Researcher: The target is holo-[acyl-carrier-protein] synthase from Eubacteriales, with this sequence: MRILSGTDIVDISRIDRSITRTGDAFINRCFTKSEQEYCDSLKGSRRMESYAARFAAKEAAGKALGTGIVNDGVSLTDIEVVRNEGSAPELVLHGRAREIAEDLHIVSISVSLSHDGGFAVAFCTMLAETP

The starting minibinder is: MSEEVFERARRLAEELSRRLGVPIRVERLPGDRGLRIEVELLGERIPIDGPDAAVDLEVPDEASARQAEILLRVVAENVARFRRALS

The predicted pose of the binder on its target:
Amino acid sequence: MRILSGTDIVDISRIDRSITRTGDAFINRCFTKSEQEYCDSLKGSRRMESYAARFAAKEAAGKALGTGIVNDGVSLTDIEVVRNEGSAPELVLHGRAREIAEDLHIVSISVSLSHDGGFAVAFCTMLAETP
Amino acid sequence: MSEEVFERARRLAEELSRRLGVPIRVERLPGDRGLRIEVELLGERIPIDGPDAAVDLEVPDEASARQAEILLRVVAENVARFRRALS
């Protein structure tokens, strides 16, 4: 068994500006429809905090996989944050990110998110079976 | 990075280690480059930003020190949960 990990810290105002200036193009490139529906249902500052935390989670997961999102053909929408009622957030991998995780023999993924002081933070751990 | 900022991060890591049972180490990197943060899982020391990262967190000012504290709390919670799932 081998552990992979990654972290990211994101300035919430940077995400806010990216959404405001670029609009739907940025949002659709970075977030799945389900993620957008969840974030857009939140009130006040929580909307942008949730977007920023999800962005950080995708970056953290990309680092844990040992991949550059753009350079390895991994889309940010390939790394989806799913929040089920009453449970911690989970990551679901699609497309190229899923292929990389299968090649690494990833059997478990854990993600934690938080925000404070204008920043969002994510940490991702993955368990890989050794061949 | 000031000595006070480093000591705050180190003391927080010690507190989280005791409270959550997760060995967390914070090391000051030479040349004021920042911090290296490692956790122990499955008997191995794991840098939180992967083995290829030279610096886990740059801490040039007080705002970045606050980021380090948030990061340590998120890391500790995650690792504690992950260890529980492995046992």
């Amino acid at each position: 068994m081998r552990i992979l990990s990654g972290t990211d810290i994101v300035d919430i105002s940077r995400i806010d500006r990216s959404i405001t200036r670029t609009g739907d193009a940025f949002i659709n490139r970075c977030f799945t429809k389900s993620e957008q529906e969840y974030c857009d249902s939140l009130k006040g500052s929580r909307r942008m905090e949730s977007y920023a935390a999800r962005f950080a989670a995708k970056e953290a997961a990309g680092k844990a996989l040992g991949t550059g999102i753009v350079n390895d053909g991994v889309s940010l929408t390939d790394i989806e944050v799913v929040r089920n009622e009453g449970s911690a957030p989970e990551l679901v991998l699609h497309g190229r990110a899923r292929e990389i995780a299968e090649d690494l023999h990833i059997v478990s993924i854990s993600v934690s998110l938080s925000h404070d002081g204008g920043f969002a933070v994510a940490f991702c751990t993955m368990l890989a079976e050794t061949p | 990075m000031s000595e006070e900022v480093f000591e705050r991060a180190r003391r927080l890591a010690e507190e989280l280690s005791r409270r959550l049972g997760v060995p967390i180490r914070v090391e000051r990197l030479p040349g004021d480059r920042g911090l290296r943060i490692e956790v122990e899982l499955l008997g191995e020391r794991i840098p939180i930003d992967g083995p290829d990262a030279a610096v886990d967190l740059e801490v040039p000012d007080e705002a970045s020190a606050r980021q380090a504290e948030i990061l340590l709390r998120v890391v500790a919670e995650n690792v504690a949960r992950f260890r529980r799932a492995l046992s």

Modeller: All structures and outcomes here come from computed predictions of the interface, not from measurements.

Researcher: Would the L71F/F82M variant bind the target better or worse than the starting design?

Modeller: Better, by prediction, so it becomes the reference. Both positions lie in the binder's second helix. F71 keeps leucine's contact with target V121 and also reaches T7, while flexible M82 covers target I3, T125 and L127 as phenylalanine did. The binder's loop at 48–50 gains backbone hydrogen bonds to the target's S5–T7 strand. The larger ring may fill space better, but neither substitution is tested alone.

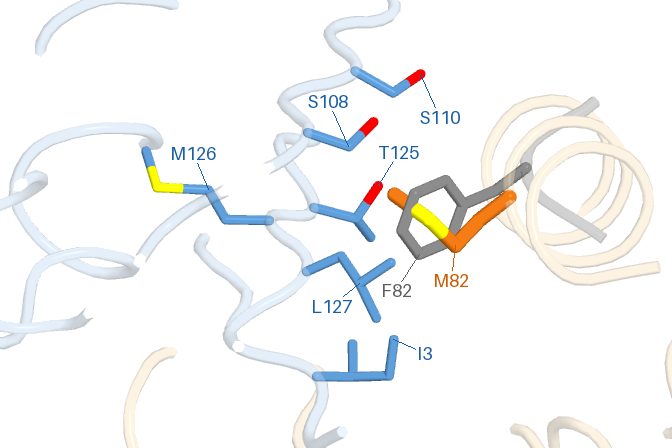
F82M near target I3, T125 and L127, with the old side chain gray, the new one orange and target residues blue. These views use one predicted model apiece and draw its polar contacts as dashes; a bond that most other predictions lack is treated as absent in the text.

Researcher: What happens to binding when the binder carries I70P/L86Q?

Modeller: Predicted binding deteriorates sharply. In the second helix, P70 still meets target D116 and V121, and Q86 still meets L127, but the loop loses backbone hydrogen bonds to target S5 and T7. Proline may strain the helix, and polar glutamine is a less natural partner for leucine.

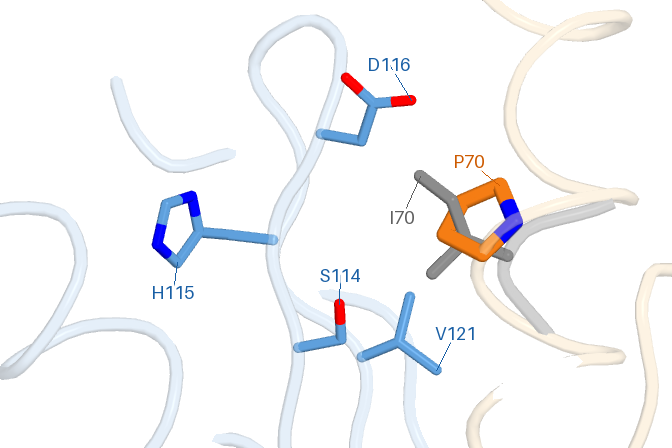
I70P beside target D116 and V121.

Researcher: Does I48N/V75Y sacrifice binding strength?

Modeller: Yes, a great deal of predicted strength. In the loop, N48 hydrogen-bonds to target T7 but gives up isoleucine's contact with F123, and neighbouring D49 loses its salt bridge to target K63. Helical Y75 touches F123 as valine did. That aromatic ring probably prefers a nonpolar neighbour at 48.

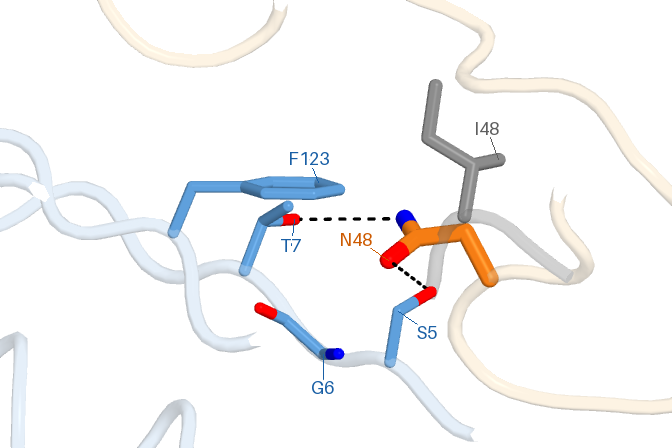
I48N with target S5, T7 and F123.

Researcher: Is V5R/I70L likely to gain or lose affinity?

Modeller: It is predicted to lose a lot. Binder position 5, in the first helix, has no lasting target contact before or after. L70 adds target S114 and H115 to isoleucine's contacts, yet the loop loses backbone hydrogen bonds to target S5 and T7. Arginine might disturb the binder's own fold, but the contacts don't settle the cause.

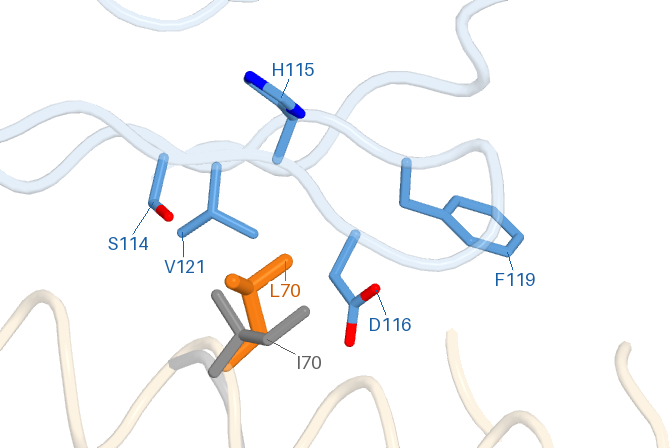
I70L among target S114, H115, D116 and V121.

Researcher: Would I48P/D49N bind better or worse than the reference?

Modeller: Worse, in the prediction. I48 and D49 held target S5, T7, F123 and K63, whereas their replacements only graze that region. Proline has no backbone NH to donate, and asparagine has no charge for the lysine, so either could loosen the loop.

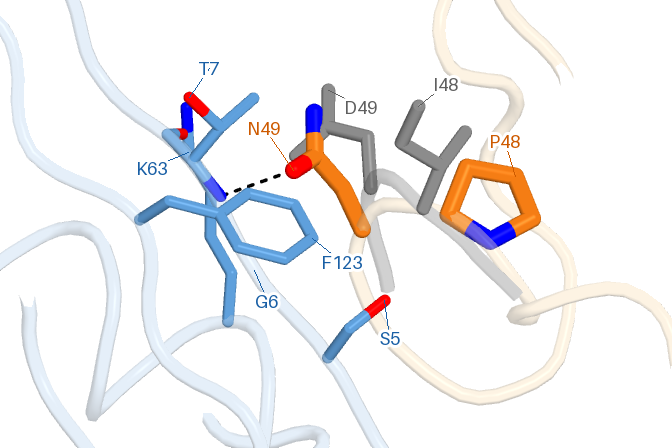
I48P/D49N near target S5, T7, K63 and F123.

Researcher: How does binding respond to L41Y/V74A?

Modeller: It probably deteriorates badly, and the complex can't be modelled reliably. In the reference, loop residue L41 rests against target I3, and V74, in the second helix, against S112, V121 and F123. Alanine could leave a hollow and tyrosine could crowd the loop, but both ideas are conjecture.

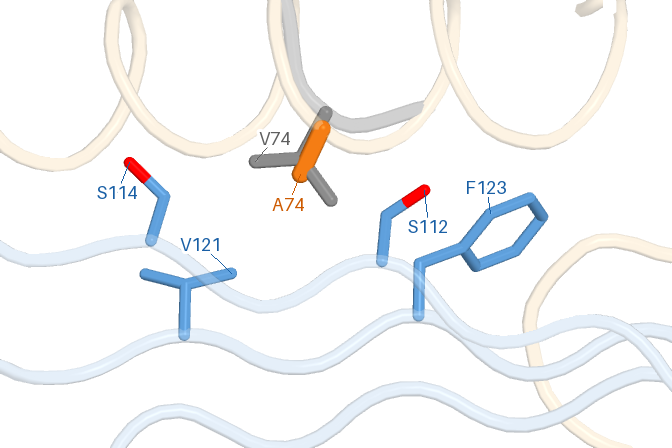
V74A facing target S112, V121 and F123.

Researcher: Does D49L/R81W cost binding strength?

Modeller: Yes, heavily by prediction, and no dependable placement emerges. Leucine can't reproduce D49's salt bridge to target K63. Tryptophan is ill-equipped to replace R81, which reaches from the second helix to hydrogen-bond with target S110, S112 and the V111 backbone.

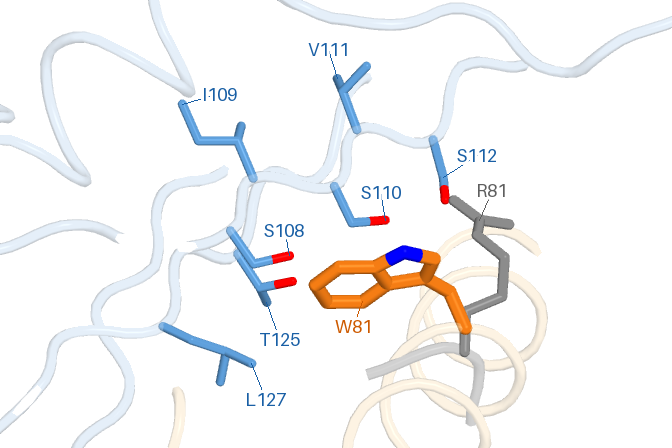
R81W near target S110, V111 and S112.

Researcher: Should I48L/R81M gain or lose affinity?

Modeller: Expect a large loss. L48 retains target F123 and the backbone bond to S5, but not the one to T7. M81 merely brushes target S110. Methionine has much of arginine's reach but none of its side-chain donors, which suggests that length isn't enough.

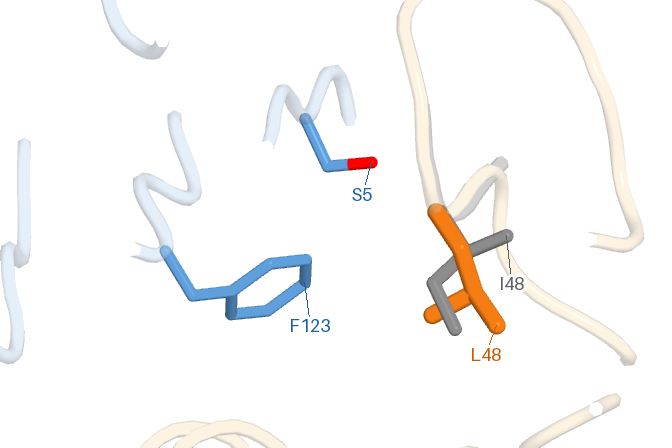
I48L beside target S5 and F123.

Researcher: Would L41K/R81L bind better or worse?

Modeller: Far worse than the reference, as computed, with no trustworthy bound arrangement. Lysine puts a charge where L41 met nonpolar target I3, and leucine's side chain can't make R81's hydrogen bonds. Either could be responsible.

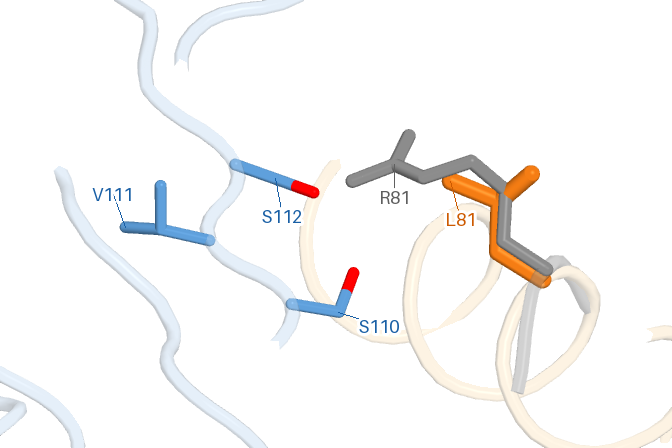
R81L overlaid on the reference pose, near target S110, V111 and S112.

Researcher: What happens to binding with I48L/V74A?

Modeller: Modelled binding falls steeply. L48 still touches target F123 but loses the backbone bonds to S5 and T7. A74 keeps only target V121, dropping S112 and F123. Alanine seems too small here, though leucine's different branching may also unsettle the loop.

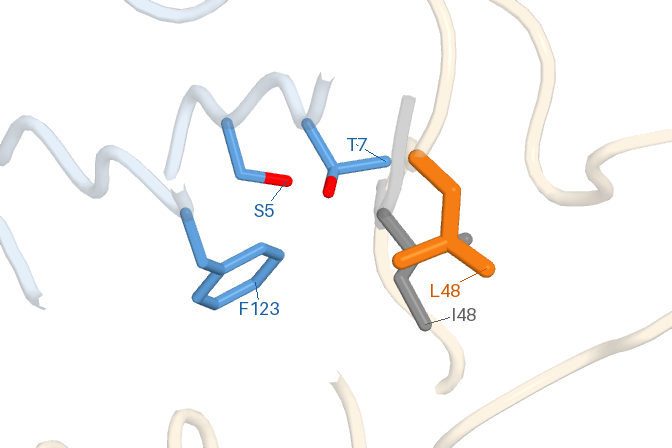
I48L with target S5, T7 and F123.

Researcher: Does P47N/V74I give up binding strength?

Modeller: Yes, the predicted sacrifice is large. I74 keeps valine's contacts and adds target A122. However, N47 loses proline's backbone bond to target S5, and I48's bonds to that strand go too. Proline's rigidity may shape the loop, or the bulkier isoleucine may shift the helix.

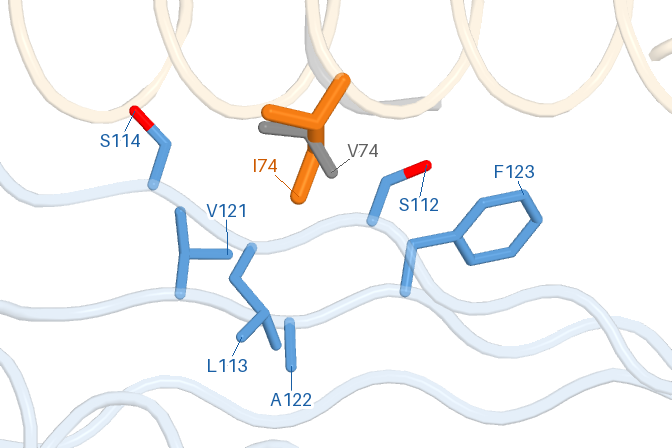
V74I against target S112, V121, A122 and F123.

Researcher: Is F71M/N78Q more likely to gain or lose affinity?

Modeller: It is predicted to lose affinity. M71 keeps target T7 and V121 and adds I9. In the same helix, N78 hydrogen-bonds to target S110, S112, T125 and the F123 backbone. The longer Q78 rearranges that network and loses the F123 backbone bond, while the loop's hold on target S5 and T7 weakens. Asparagine's length may fit better, though M71 could contribute.

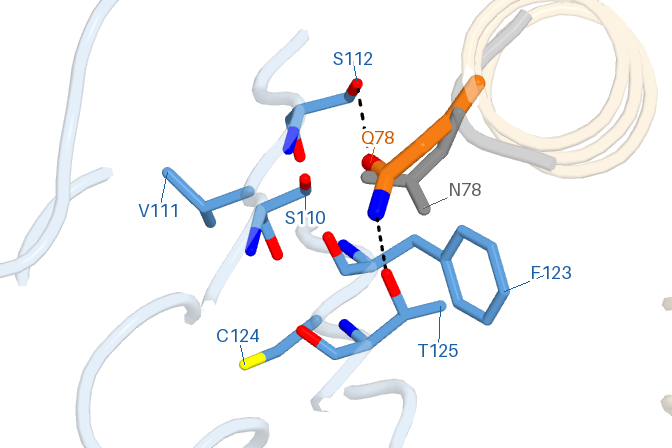
N78Q among target S110, S112, F123 and T125.

Researcher: Would Q67Y/V75D bind better or worse than the reference?

Modeller: Much worse by prediction, and the binder's position becomes uncertain. In the reference's second helix, Q67 lies against target I9 and F119, and V75 against F123. Burying aspartate beside that ring is probably costly, and tyrosine's share is unknown.

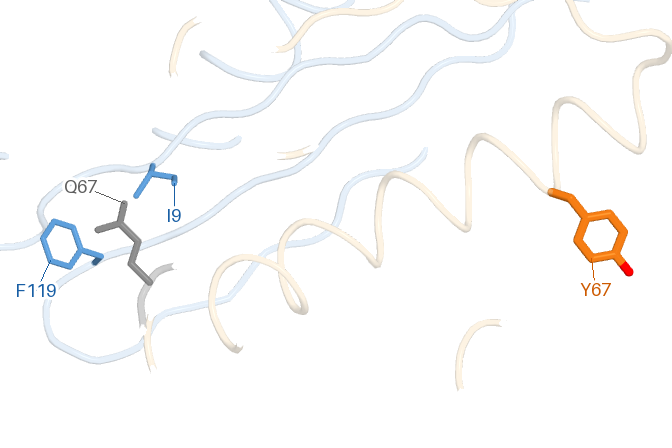
Q67Y overlaid on the reference pose, near target I9 and F119.

Researcher: What happens to binding when the binder carries D52N/I70L?

Modeller: Predicted binding improves, and this becomes the reference. Loop position 52 makes no persistent target contact as either residue. L70 again adds target S114 and H115 to D116 and V121, although V74 slips off target F123. Leucine suits helices and may cover this patch better, but removing the charge at 52 could also help. Seeing L70 here makes V5R the likelier cause of the loss in that earlier step.

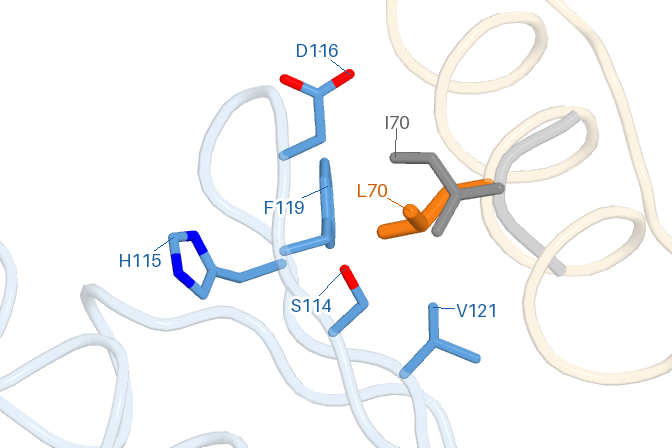
I70L with target S114, H115, D116 and V121.

Researcher: Does M82N/L86I sacrifice binding strength?

Modeller: Yes, substantially, according to the prediction. N82 hydrogen-bonds to target T125 but abandons methionine's contact with L127, which I86 still touches as leucine did. Binder F71 also loses target V121. A short polar side chain at 82 probably covers this partly nonpolar patch poorly.

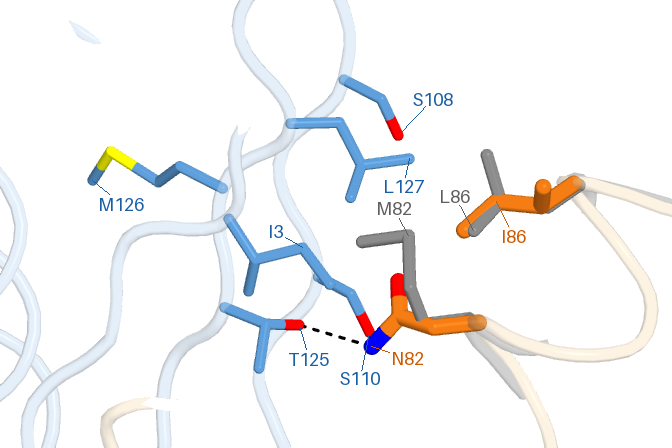
M82N/L86I near target T125 and L127.

Researcher: Is D49E/R81Y likely to gain or lose affinity?

Modeller: A large loss is expected, and the binder shifts on the target. E49 meets target R2 instead of T7 and K63, while Y81 only skims target S110. Keeping the charge at 49 doesn't preserve the salt bridge here, though losing arginine's hydrogen bonds might itself drive the shift.

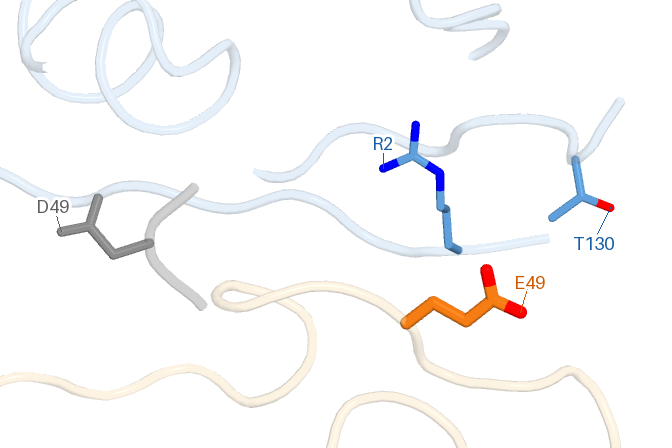
D49E near target R2 and T130, with the old binder overlaid on the variant's pose.

Researcher: Would V75L/N78Y bind better or worse?

Modeller: The prediction is far worse, with no convincing bound structure. Leucine adds bulk where V75 meets target F123. Tyrosine is probably too large for N78's place among target S110, S112 and T125, and lacks its amide.

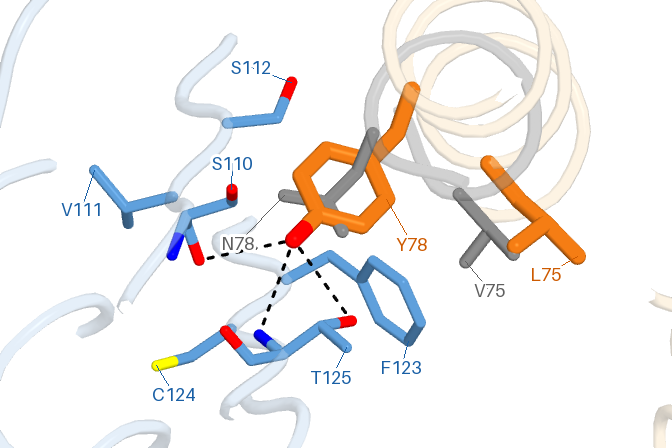
V75L/N78Y near target S110, S112, F123 and T125.

Researcher: How does binding change with N78T/R81P?

Modeller: It probably deteriorates severely. T78 touches target S110 and F123, but of asparagine's hydrogen-bond partners it retains only S112. P81 makes no sustained target contact and may kink the helix. New nonpolar contacts nearby don't appear to compensate.

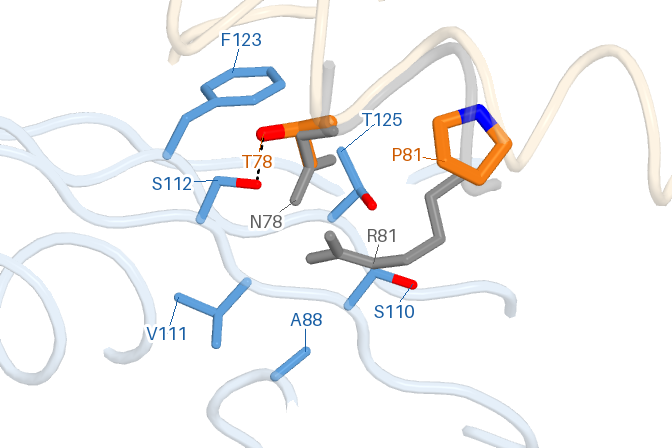
N78T/R81P with target S110, V111, S112 and T125.

Researcher: Does L70I/V75L cost binding strength?

Modeller: Yes, predicted strength drops. I70 gives up target S114 and H115, L75 meets F123 as valine did, and binder D49 loses its bond to the target's T7 backbone. This fits a preference for leucine at 70, though V75L may share the cost.

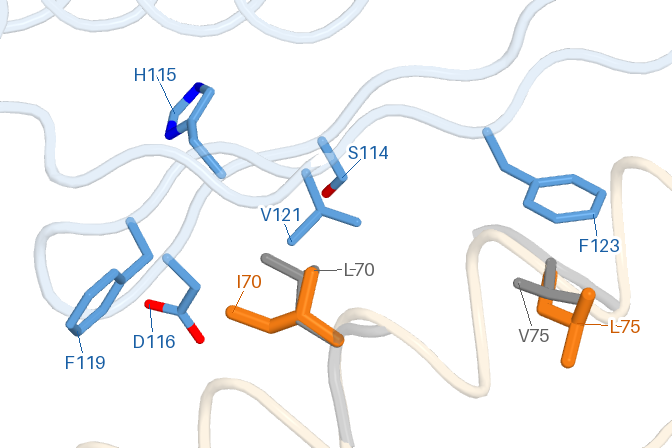
L70I/V75L near target S114, H115, V121 and F123.

Researcher: Which design comes out best overall?

Modeller: The one carrying D52N/I70L/L71F/F82M, predicted to bind far better than the start, with a confidently modelled interface. Its sequence is: MSEEVFERARRLAEELSRRLGVPIRVERLPGDRGLRIEVELLGERIPIDGPNAAVDLEVPDEASARQAELFLRVVAENVARMRRALS

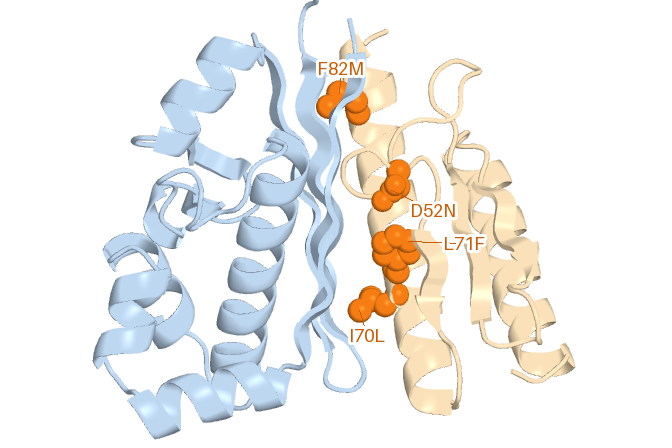
The whole final complex, with the target pale blue, the binder pale orange and side chains changed from the start as orange spheres.

Researcher: What does this target want from a binder?

Modeller: The predictions favor a loop and a helix lying against the target's strands, though paired substitutions leave each individual preference an inference. In the binder's loop, they favor nonpolar L41 and I46 against target I3, P47 through G50 bonding along S5–T7, I48 against F123, and acidic D49 paired with K63.

Along the helix, they favor Q67 beside target I9 and F119, then nonpolar side chains of fitting size: L70 and F71 around target V121, valines at 74 and 75 over S112, V121 and F123, and M82 and L86 against L127. The target's polar patch at S110, S112 and T125 appears to want the short amide of N78 and the long, hydrogen-donating R81.

The predictions argue against replacing N78 or R81, putting proline in the helix, shrinking V74, or making 48, 75 or 82 polar. Extra contact at one position is no guarantee of a gain, especially when the loop's backbone bonds are lost.